Side-chain swaps in a minibinder against ribonuclease VapC

A glutamine set among hydrophobic side chains marks the site on the bacterial ribonuclease VapC where a 65-residue minibinder is modelled to sit. All structures and effects on binding described here come from prediction, not from laboratory tests.

Target sequence: MAFLFNTDAISELLRPRPNLSYVHWLRMLPREEQFTTAVVIGELYKGAYRSQVTHRHITNIEHRILPAVTVLPYDVATAKVFGQVRARLEEAGTILADADLQIAATAIYHGLELVTGNLRHFSRIPGLRINTILADSRSDG

Starting binder sequence: VSDLPPDAPGAEVRRARRHYREMRELAERTGDPEALYTGFPGQPPPDLENAVIDLAAVVDALAAD

Here is the predicted structure of the unmutated complex.
């Protein structure tokens, strides 16, 4: 099984004390199973440029995160999935951020399991497989 | 026009998985850690100090800061 890590799942690793159960689970994964999207990387850069310590965050992204994970593009194939999912959610009256749907569409297109702590947001997206390790670890406190 | 998916859904993921597996196997076979720094096409070149890092290793690297 291969995994797509959303912004929340990657940001957890940048915290002073990342959740131990989540990190222990990560140590079990071979490098070739670890993916994210350019959309997530864009959100990480946005956070860096809004920070008071921009240069440190840029260094962390470029020298720690980018070598550690395979970044999938947001391209025409994933945009097609995004459009299909967006239309279904709008017919159901469900509003989600574009970035969240772009990330989910990438996971759906490539058959990846999404790793996120935000189960409520993503559970509403049809066809999306969700890994619950991070959310479960956080609810134990 | 090469913007279309080259094959079925998941093909890019399968190619990336093969690439990093082969890099790891090559580094083990040769004893040459620089084999691990061969990046997957379409990604930034890896930092030599970080080319073999997975997401768990990010935690270790930041703790050493």
């Amino acid at each position: 099984m291969a995994f797509l890590f959303n912004t929340d799942a990657i940001s957890e690793l940048l915290r002073p004390r990342p959740n131990l159960s989540y990190v222990h689970w990560l140590r079990m994964l071979p490098r070739e199973e670890q993916f994210t999207t350019a959309v997530v990387i864009g959100e990480l850069y946005k956070g860096a440029y809004r920070s008071q310590v921009t240069h440190r965050h840029i260094t962390n992204i470029e020298h720690r995160i980018l070598p550690a994970v395979t970044v999938l593009p947001y391209d025409v194939a994933t945009a097609k999935v995004f459009g299909q999912v967006r239309a279904r959610l709008e017919e159901a009256g469900t509003i989600l951020a574009d970035a969240d749907l772009q990330i989910a569409a990438t996971a759906i297109y490539h058959g990846l399991e999404l790793v996120t702590g935000n189960l409520r947001h993503f559970s509403r997206i049809p066809g999306l497989r969700i890994n619950t390790i991070l959310a479960d670890s956080r609810s134990d406190g | 026009v090469s913007d279309l998916p080259p094959d079925a859904p998941g093909a890019e993921v399968r190619r990336a998985r093969r690439h990093y597996r082969e890099m790891r196997e090559l580094a083990e076979r040769t004893g040459d850690p620089e084999a691990l720094y061969t990046g997957f096409p379409g990604q930034p070149p890896p930092d030599l100090e970080n080319a073999v890092i997975d997401l768990a290793a990010v935690v270790d690297a930041l703790a050493a800061d």

Swaps and positions always refer to the binder, and names such as Q34, the glutamine just mentioned, refer to the target unless marked otherwise. The binder's first helix lies across E32, F35 and L72, a long loop passes L66 and T70, and its third helix covers F5, L13, L26 and Q34. Each variant is compared with the template, the best design so far, and its swaps are carried forward only where stated.

The first variant swaps V to L at position 13, Y to E at position 20 and L to I at position 62. In the first helix, the valine rests against F35, L72, H110 and L112, and the tyrosine lies on R31 and E32, hydrogen bonding to R31. The third-helix leucine touches L14. Under this variant, interaction with the target is predicted to be disfavoured. No reliable pose emerges, although a glutamate beside E32 could plausibly be repelled.

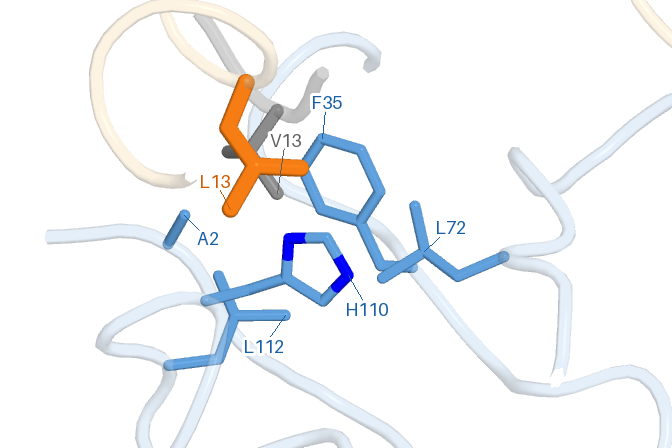
V to L at position 13, with the old side chain gray, the new one orange and target residues F35, L72, H110 and L112 blue. Throughout, dashed lines are the polar contacts of just the one model drawn; the text goes by what most predictions agree on, which may be fewer bonds.

In the long loop, D to S at position 47, N to G at position 50 and I to P at position 53 replace residues that only graze the target around H63, R64 and P67. The bottom line is poorer predicted binding. The binder cannot be placed with confidence, so contacts offer no explanation.

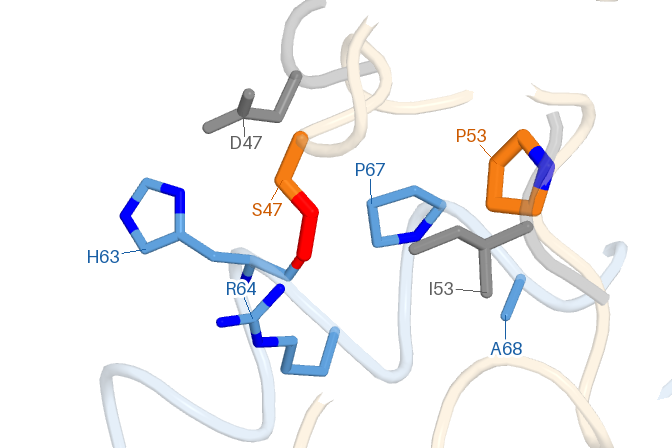
I to P at position 53 and D to S at position 47, with target H63, R64, P67 and A68.

The next variant combines D to E at position 7, R to M at position 21 and L to G at position 55. The aspartate and arginine skim Y109 and E32, whereas the third-helix leucine nestles among F5, L13, L26, Q34 and V69. The complex is predicted to be far looser than with the template. Its pose is uncertain, but glycine would probably leave that largely hydrophobic pocket empty.

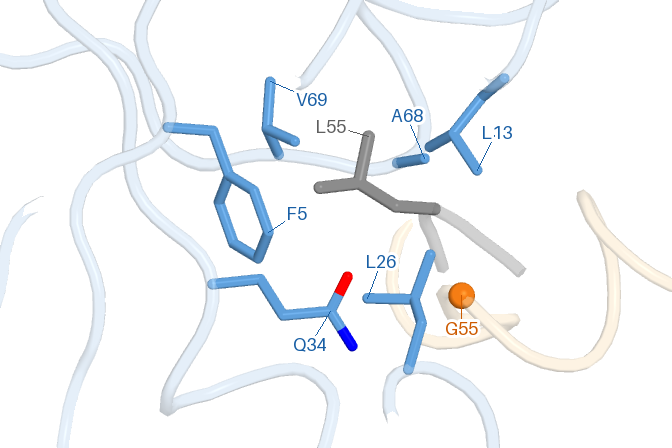
L to G at position 55, with target F5, L13, L26, Q34 and V69.

D to E at position 7 recurs with R to T at position 17 and L to Q at position 62. The first-helix arginine lies along A2, E32 and F35 and forms a salt bridge with E33, while the leucine meets L14. Calculations indicate that these swaps strongly disfavour complex formation. No dependable pose results; threonine may lack the necessary reach, and glutamine may be too polar for L14.

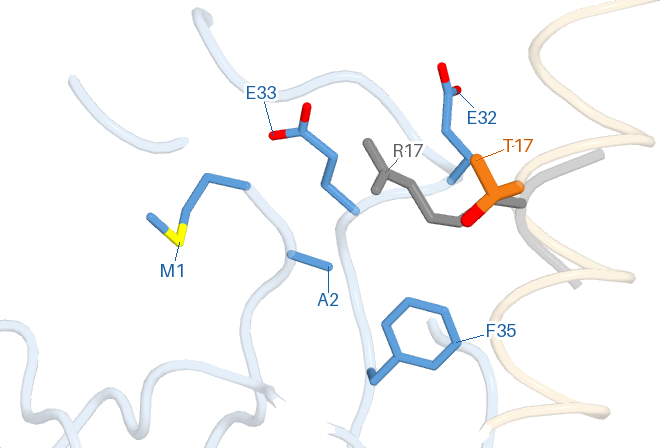
R to T at position 17, with target A2, E32, E33 and F35.

Another variant makes E to Y at position 12, Y to F at position 20 and L to I at position 62. The first-helix glutamate touches L72 and P73, the tyrosine R31 and E32, and the leucine L14. Interaction is predicted to be favoured, and this variant becomes the template. The new tyrosine rests on L72, phenylalanine keeps its predecessor's packing without the hydrogen bond, and isoleucine retains L14. Binder R21 and R24 gain packing on E32 and P30, respectively. An aromatic ring may suit L72 better than a charge does, though no swap is isolated.

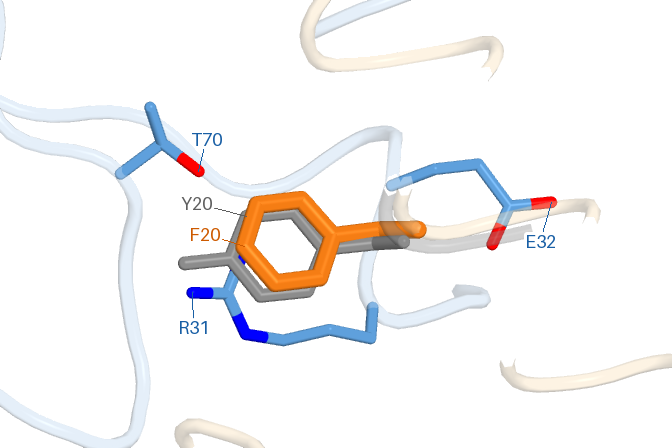
Y to F at position 20, with target R31, E32 and T70.

A to I at position 8, D to G at position 54 and L to F at position 55 alter a loop alanine near Y109, a loop aspartate against R31 and the pocket leucine. The net prediction is much poorer binding. Phenylalanine stays in the pocket and even reaches I10, but glycine only brushes R31, isoleucine finds no steady partner, and the loop's contacts rearrange. The ring may fit only at a cost to its surroundings.

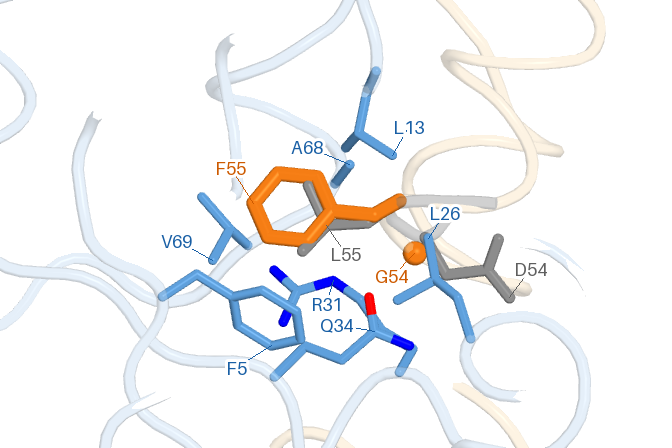
L to F at position 55 and D to G at position 54, with target F5, L13, R31 and Q34.

Within the first helix, V to H at position 13, R to L at position 17 and F to R at position 20 replace side chains covering L72, F35, E32 and R31. The modelled complex is likely far looser than the template's. No trustworthy pose is found, but histidine brings polarity to a hydrophobic patch, and arginine may be repelled by R31.

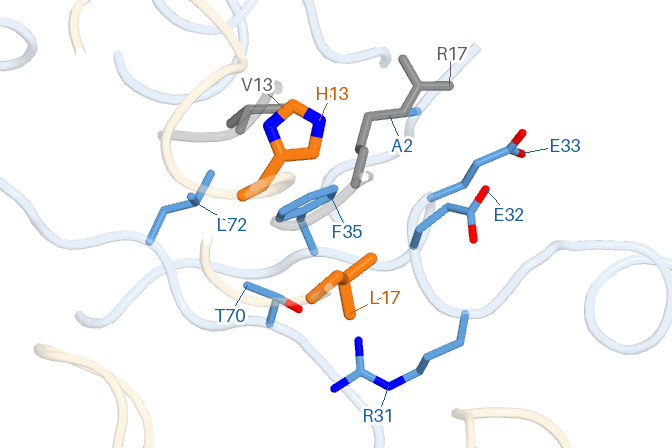
V to H at position 13 and R to L at position 17, with target E32, F35 and L72.

The same face receives V to Y at position 13, R to H at position 17 and F to W at position 20, along with N to H at position 50, where asparagine hydrogen bonds to H63. By calculation, the set disfavours complex formation. The binder shifts, tyrosine lands on R31 and E32, and the other new residues make no lasting contact. The valine's niche may be too small for a ring.

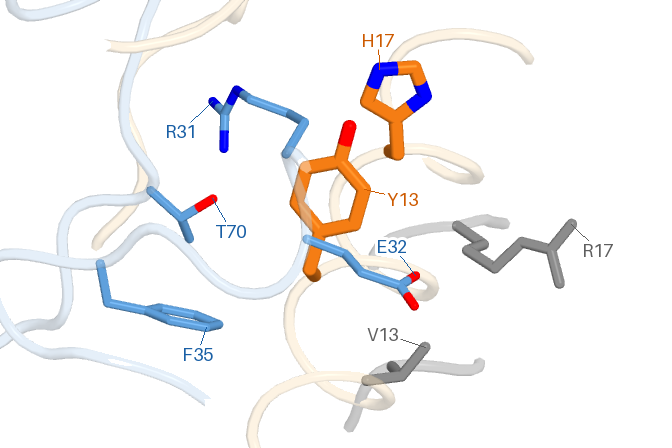
V to Y at position 13 and R to H at position 17, with the old binder overlaid on the new pose beside target R31, E32 and F35.

Q to G at position 43 accompanies I to Y at position 53 and A to R at position 63. The loop glutamine touches T70 and hydrogen bonds to the V71 backbone, the isoleucine's backbone bonds to R31, and the alanine has no regular partner. Under this variant, interaction is expected to be disfavoured. Tyrosine adds packing on R31, but glycine and arginine engage nothing steadily and binder P44 leaves L66. Losing the glutamine may unfasten this stretch of loop.

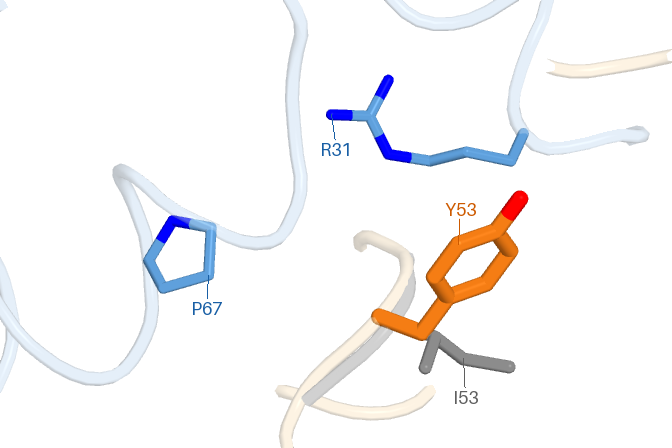
I to Y at position 53, with target R31 and P67.

R to A at position 17, R to K at position 24 and N to D at position 50 replace the arginine lying across F35, another paired with E32, and the asparagine on H63. The upshot is poorer computed binding. Alanine touches only E32 and lysine loses the salt bridge, while aspartate forms one with R64. That new pairing apparently cannot offset the losses along the first helix.

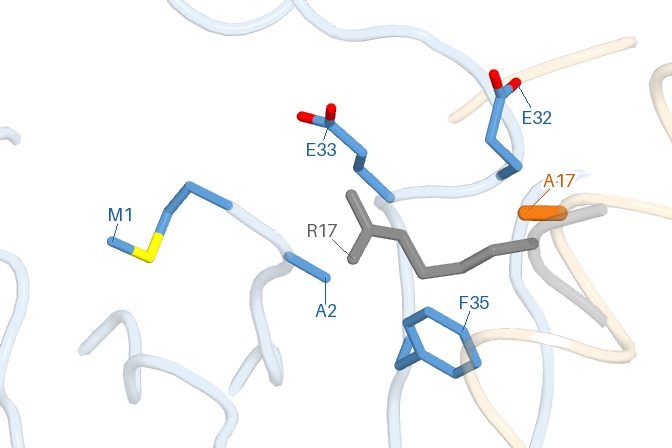
R to A at position 17, with target A2, E32, E33 and F35.

The long loop next takes P to V at position 46, V to P at position 52 and I to P at position 53. The old proline has no steady contact, the valine meets R64, and the isoleucine's backbone bonds to R31. The predicted complex is tighter than with the template, and all three swaps are kept. The new prolines preserve those contacts, binder V46 and A51 settle on P67, and binder I62 reaches R64. Adjacent prolines may stiffen the approach to the third helix, although proline at position 53 also appears in an earlier, disfavoured variant, so its companions seem to matter.

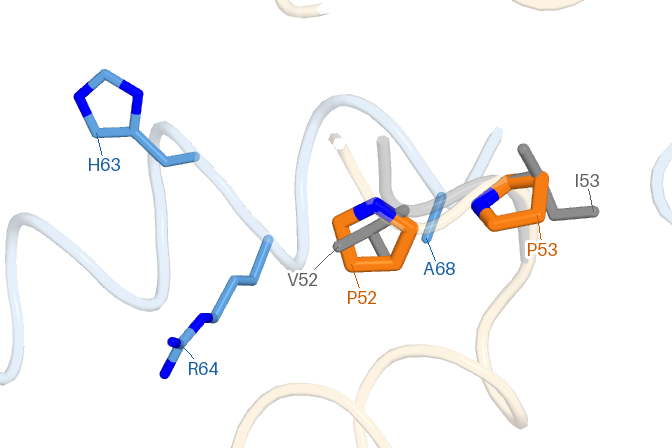
V to P at position 52 and I to P at position 53, with target H63, R64 and A68.

A to G at position 11 and G to P at position 39, both in loops, join R to E at position 14 and E to A at position 34, in the first and second helices. None of the old residues touches the target consistently. Calculations indicate that the swaps favour complex formation, and they enter the template. The new residues also stay clear of the target, and binder V13 loses L112, so the contacts do not explain the gain.

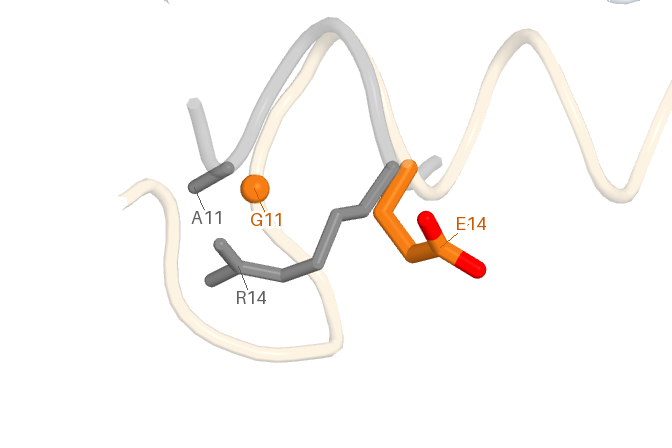
A to G at position 11 and R to E at position 14, with no target residue near enough to draw.

D to Y at position 7, V to G at position 46 and I to W at position 62 change a free loop aspartate, the valine on P67 and the isoleucine against L14 and R64. Interaction is predicted to be strongly disfavoured. Tyrosine stays free, glycine gives up P67, and tryptophan keeps only R64, from which binder A61 and D65 disengage. The indole may be too bulky to sit beside L14.

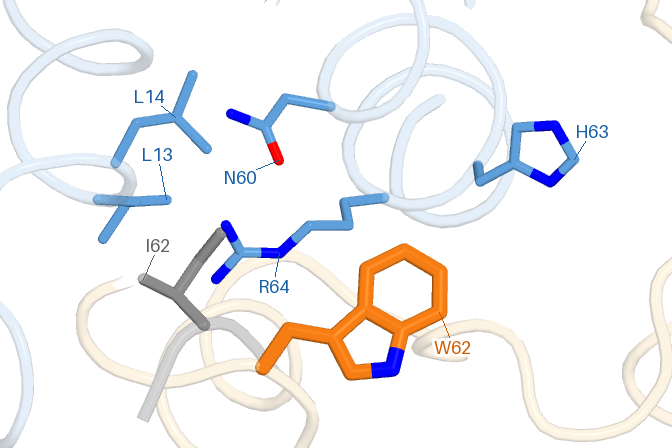
I to W at position 62, with target L13, L14, H63 and R64.

Another variant carries L to M at position 4, D to Y at position 7, L to Y at position 55 and D to E at position 60. The first two positions are peripheral, binder L55 fills the pocket, and binder D60 pairs with R27. The bottom line is far poorer predicted binding. Glutamate keeps the salt bridge, but the pose shifts and the tyrosine at position 55 touches only A68. Its size and hydroxyl probably keep it out of the pocket.

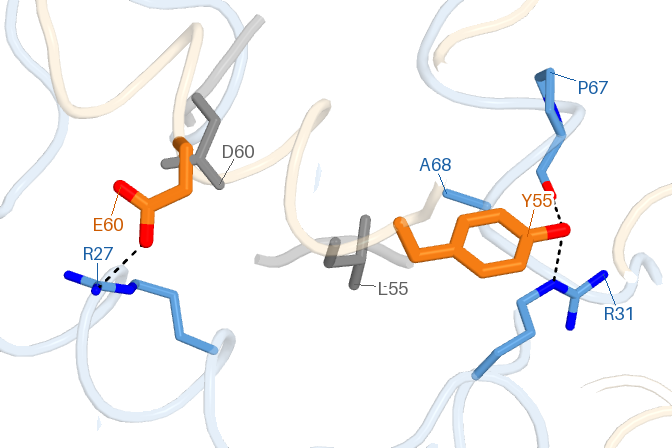
L to Y at position 55 and D to E at position 60, with the old binder overlaid on the new pose beside target R27, R31 and A68.

L to Y at position 55 is also combined with D to E at position 7 and A to T at position 56, where alanine sits against L26 and R27. This complex is expected to be much looser than the template's. The binder moves again, leaving tyrosine on R31 and threonine scarcely reaching R27, which is consistent with a pocket that excludes tyrosine.

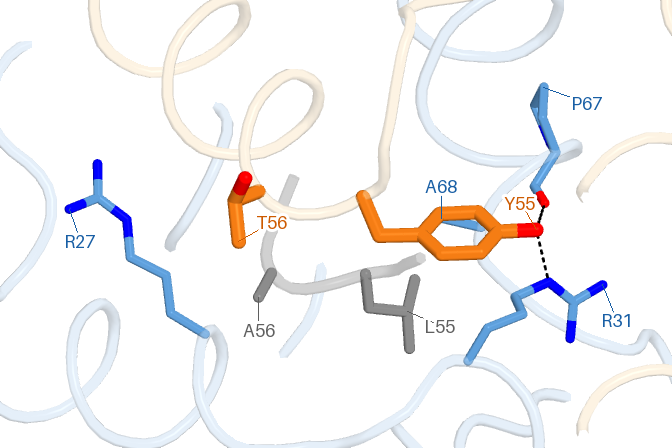
L to Y at position 55 and A to T at position 56, with the old binder overlaid on the new pose beside target R27, R31 and A68.

D to I at position 7 and F to H at position 20 come with L to Y at position 55 and D to E at position 60, changing the ring on R31 and E32 as well as the pocket leucine and the partner of R27. Calculations show complex formation to be heavily disfavoured. Histidine hydrogen bonds to R31 and glutamate holds R27, but tyrosine reaches only Q34 and A68. The vacated pocket is the likeliest cause shared by these tyrosine variants.

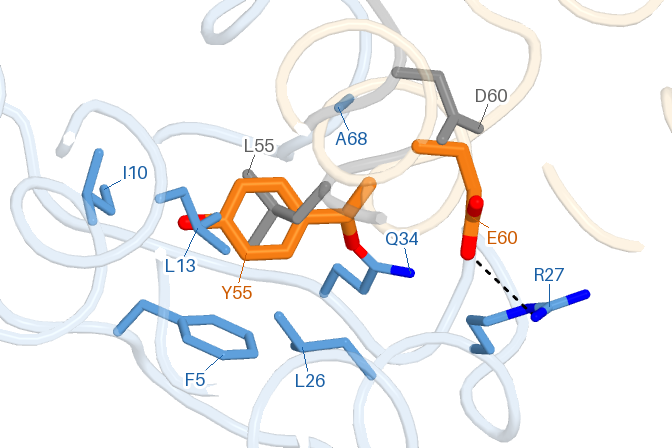
L to Y at position 55 and D to E at position 60, with target F5, L13, R27, Q34 and A68.

F to D at position 20, A to M at position 51 and V to Y at position 59 replace the ring on R31 and E32, the loop alanine on P67 and a third-helix valine among L13, P18 and V23. Under this variant, interaction is predicted to be greatly disfavoured. Without a credible pose, repulsion from E32 and crowding near L13 remain conjectures.

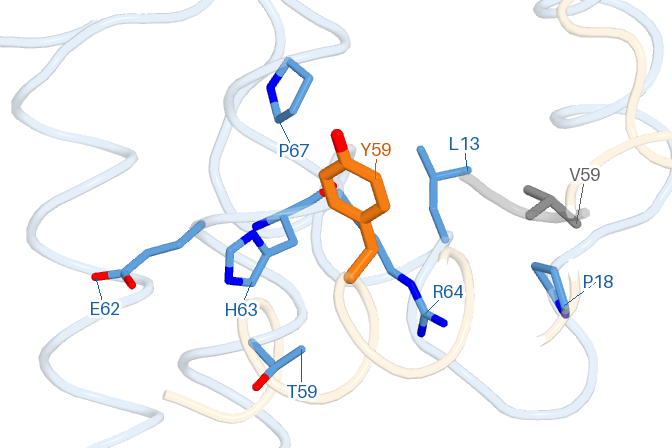
V to Y at position 59, with the variant overlaid on the earlier design's pose beside target L13, P18 and R64.

The best design overall is therefore the template completed by the swaps at positions 11, 14, 34 and 39, which also carries those kept at positions 12, 20, 46, 52, 53 and 62. It is predicted to bind far better than the start, with a confidently modelled interface.

Final binder sequence: VSDLPPDAPGGYVERARRHFREMRELAERTGDPAALYTPFPGQPPVDLENAPPDLAAVVDAIAAD

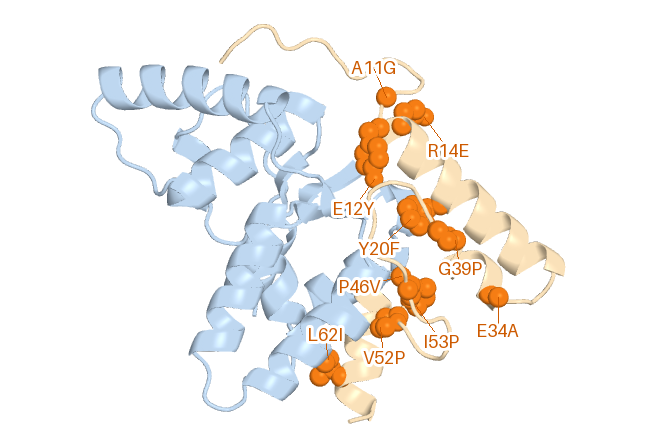
The whole final complex, with the target pale blue, the binder pale orange and side chains that differ from the start as orange spheres.

The predictions favour a third helix with compact hydrophobic side chains: leucine at position 55 in the pocket beside Q34, alanine at 56, valine at 59 and isoleucine at 62, with acids at 60 and 65 facing R27 and R64. On the first helix they favour tyrosine at position 12 and valine at 13 against L72, phenylalanine at 20 over R31 and E32, and long arginines at 17 and 24 reaching E32. The preferred loop has glutamine at position 43 bonding to the target backbone, small nonpolar residues at 46 and 51 on P67, and prolines at 52 and 53. Because the swaps come in groups, each preference is an inference. With that caveat, the predictions argue against glycine or an aromatic ring at position 55, bulky rings at 13, 59 or 62, shorter side chains at 17 and a charge at 20.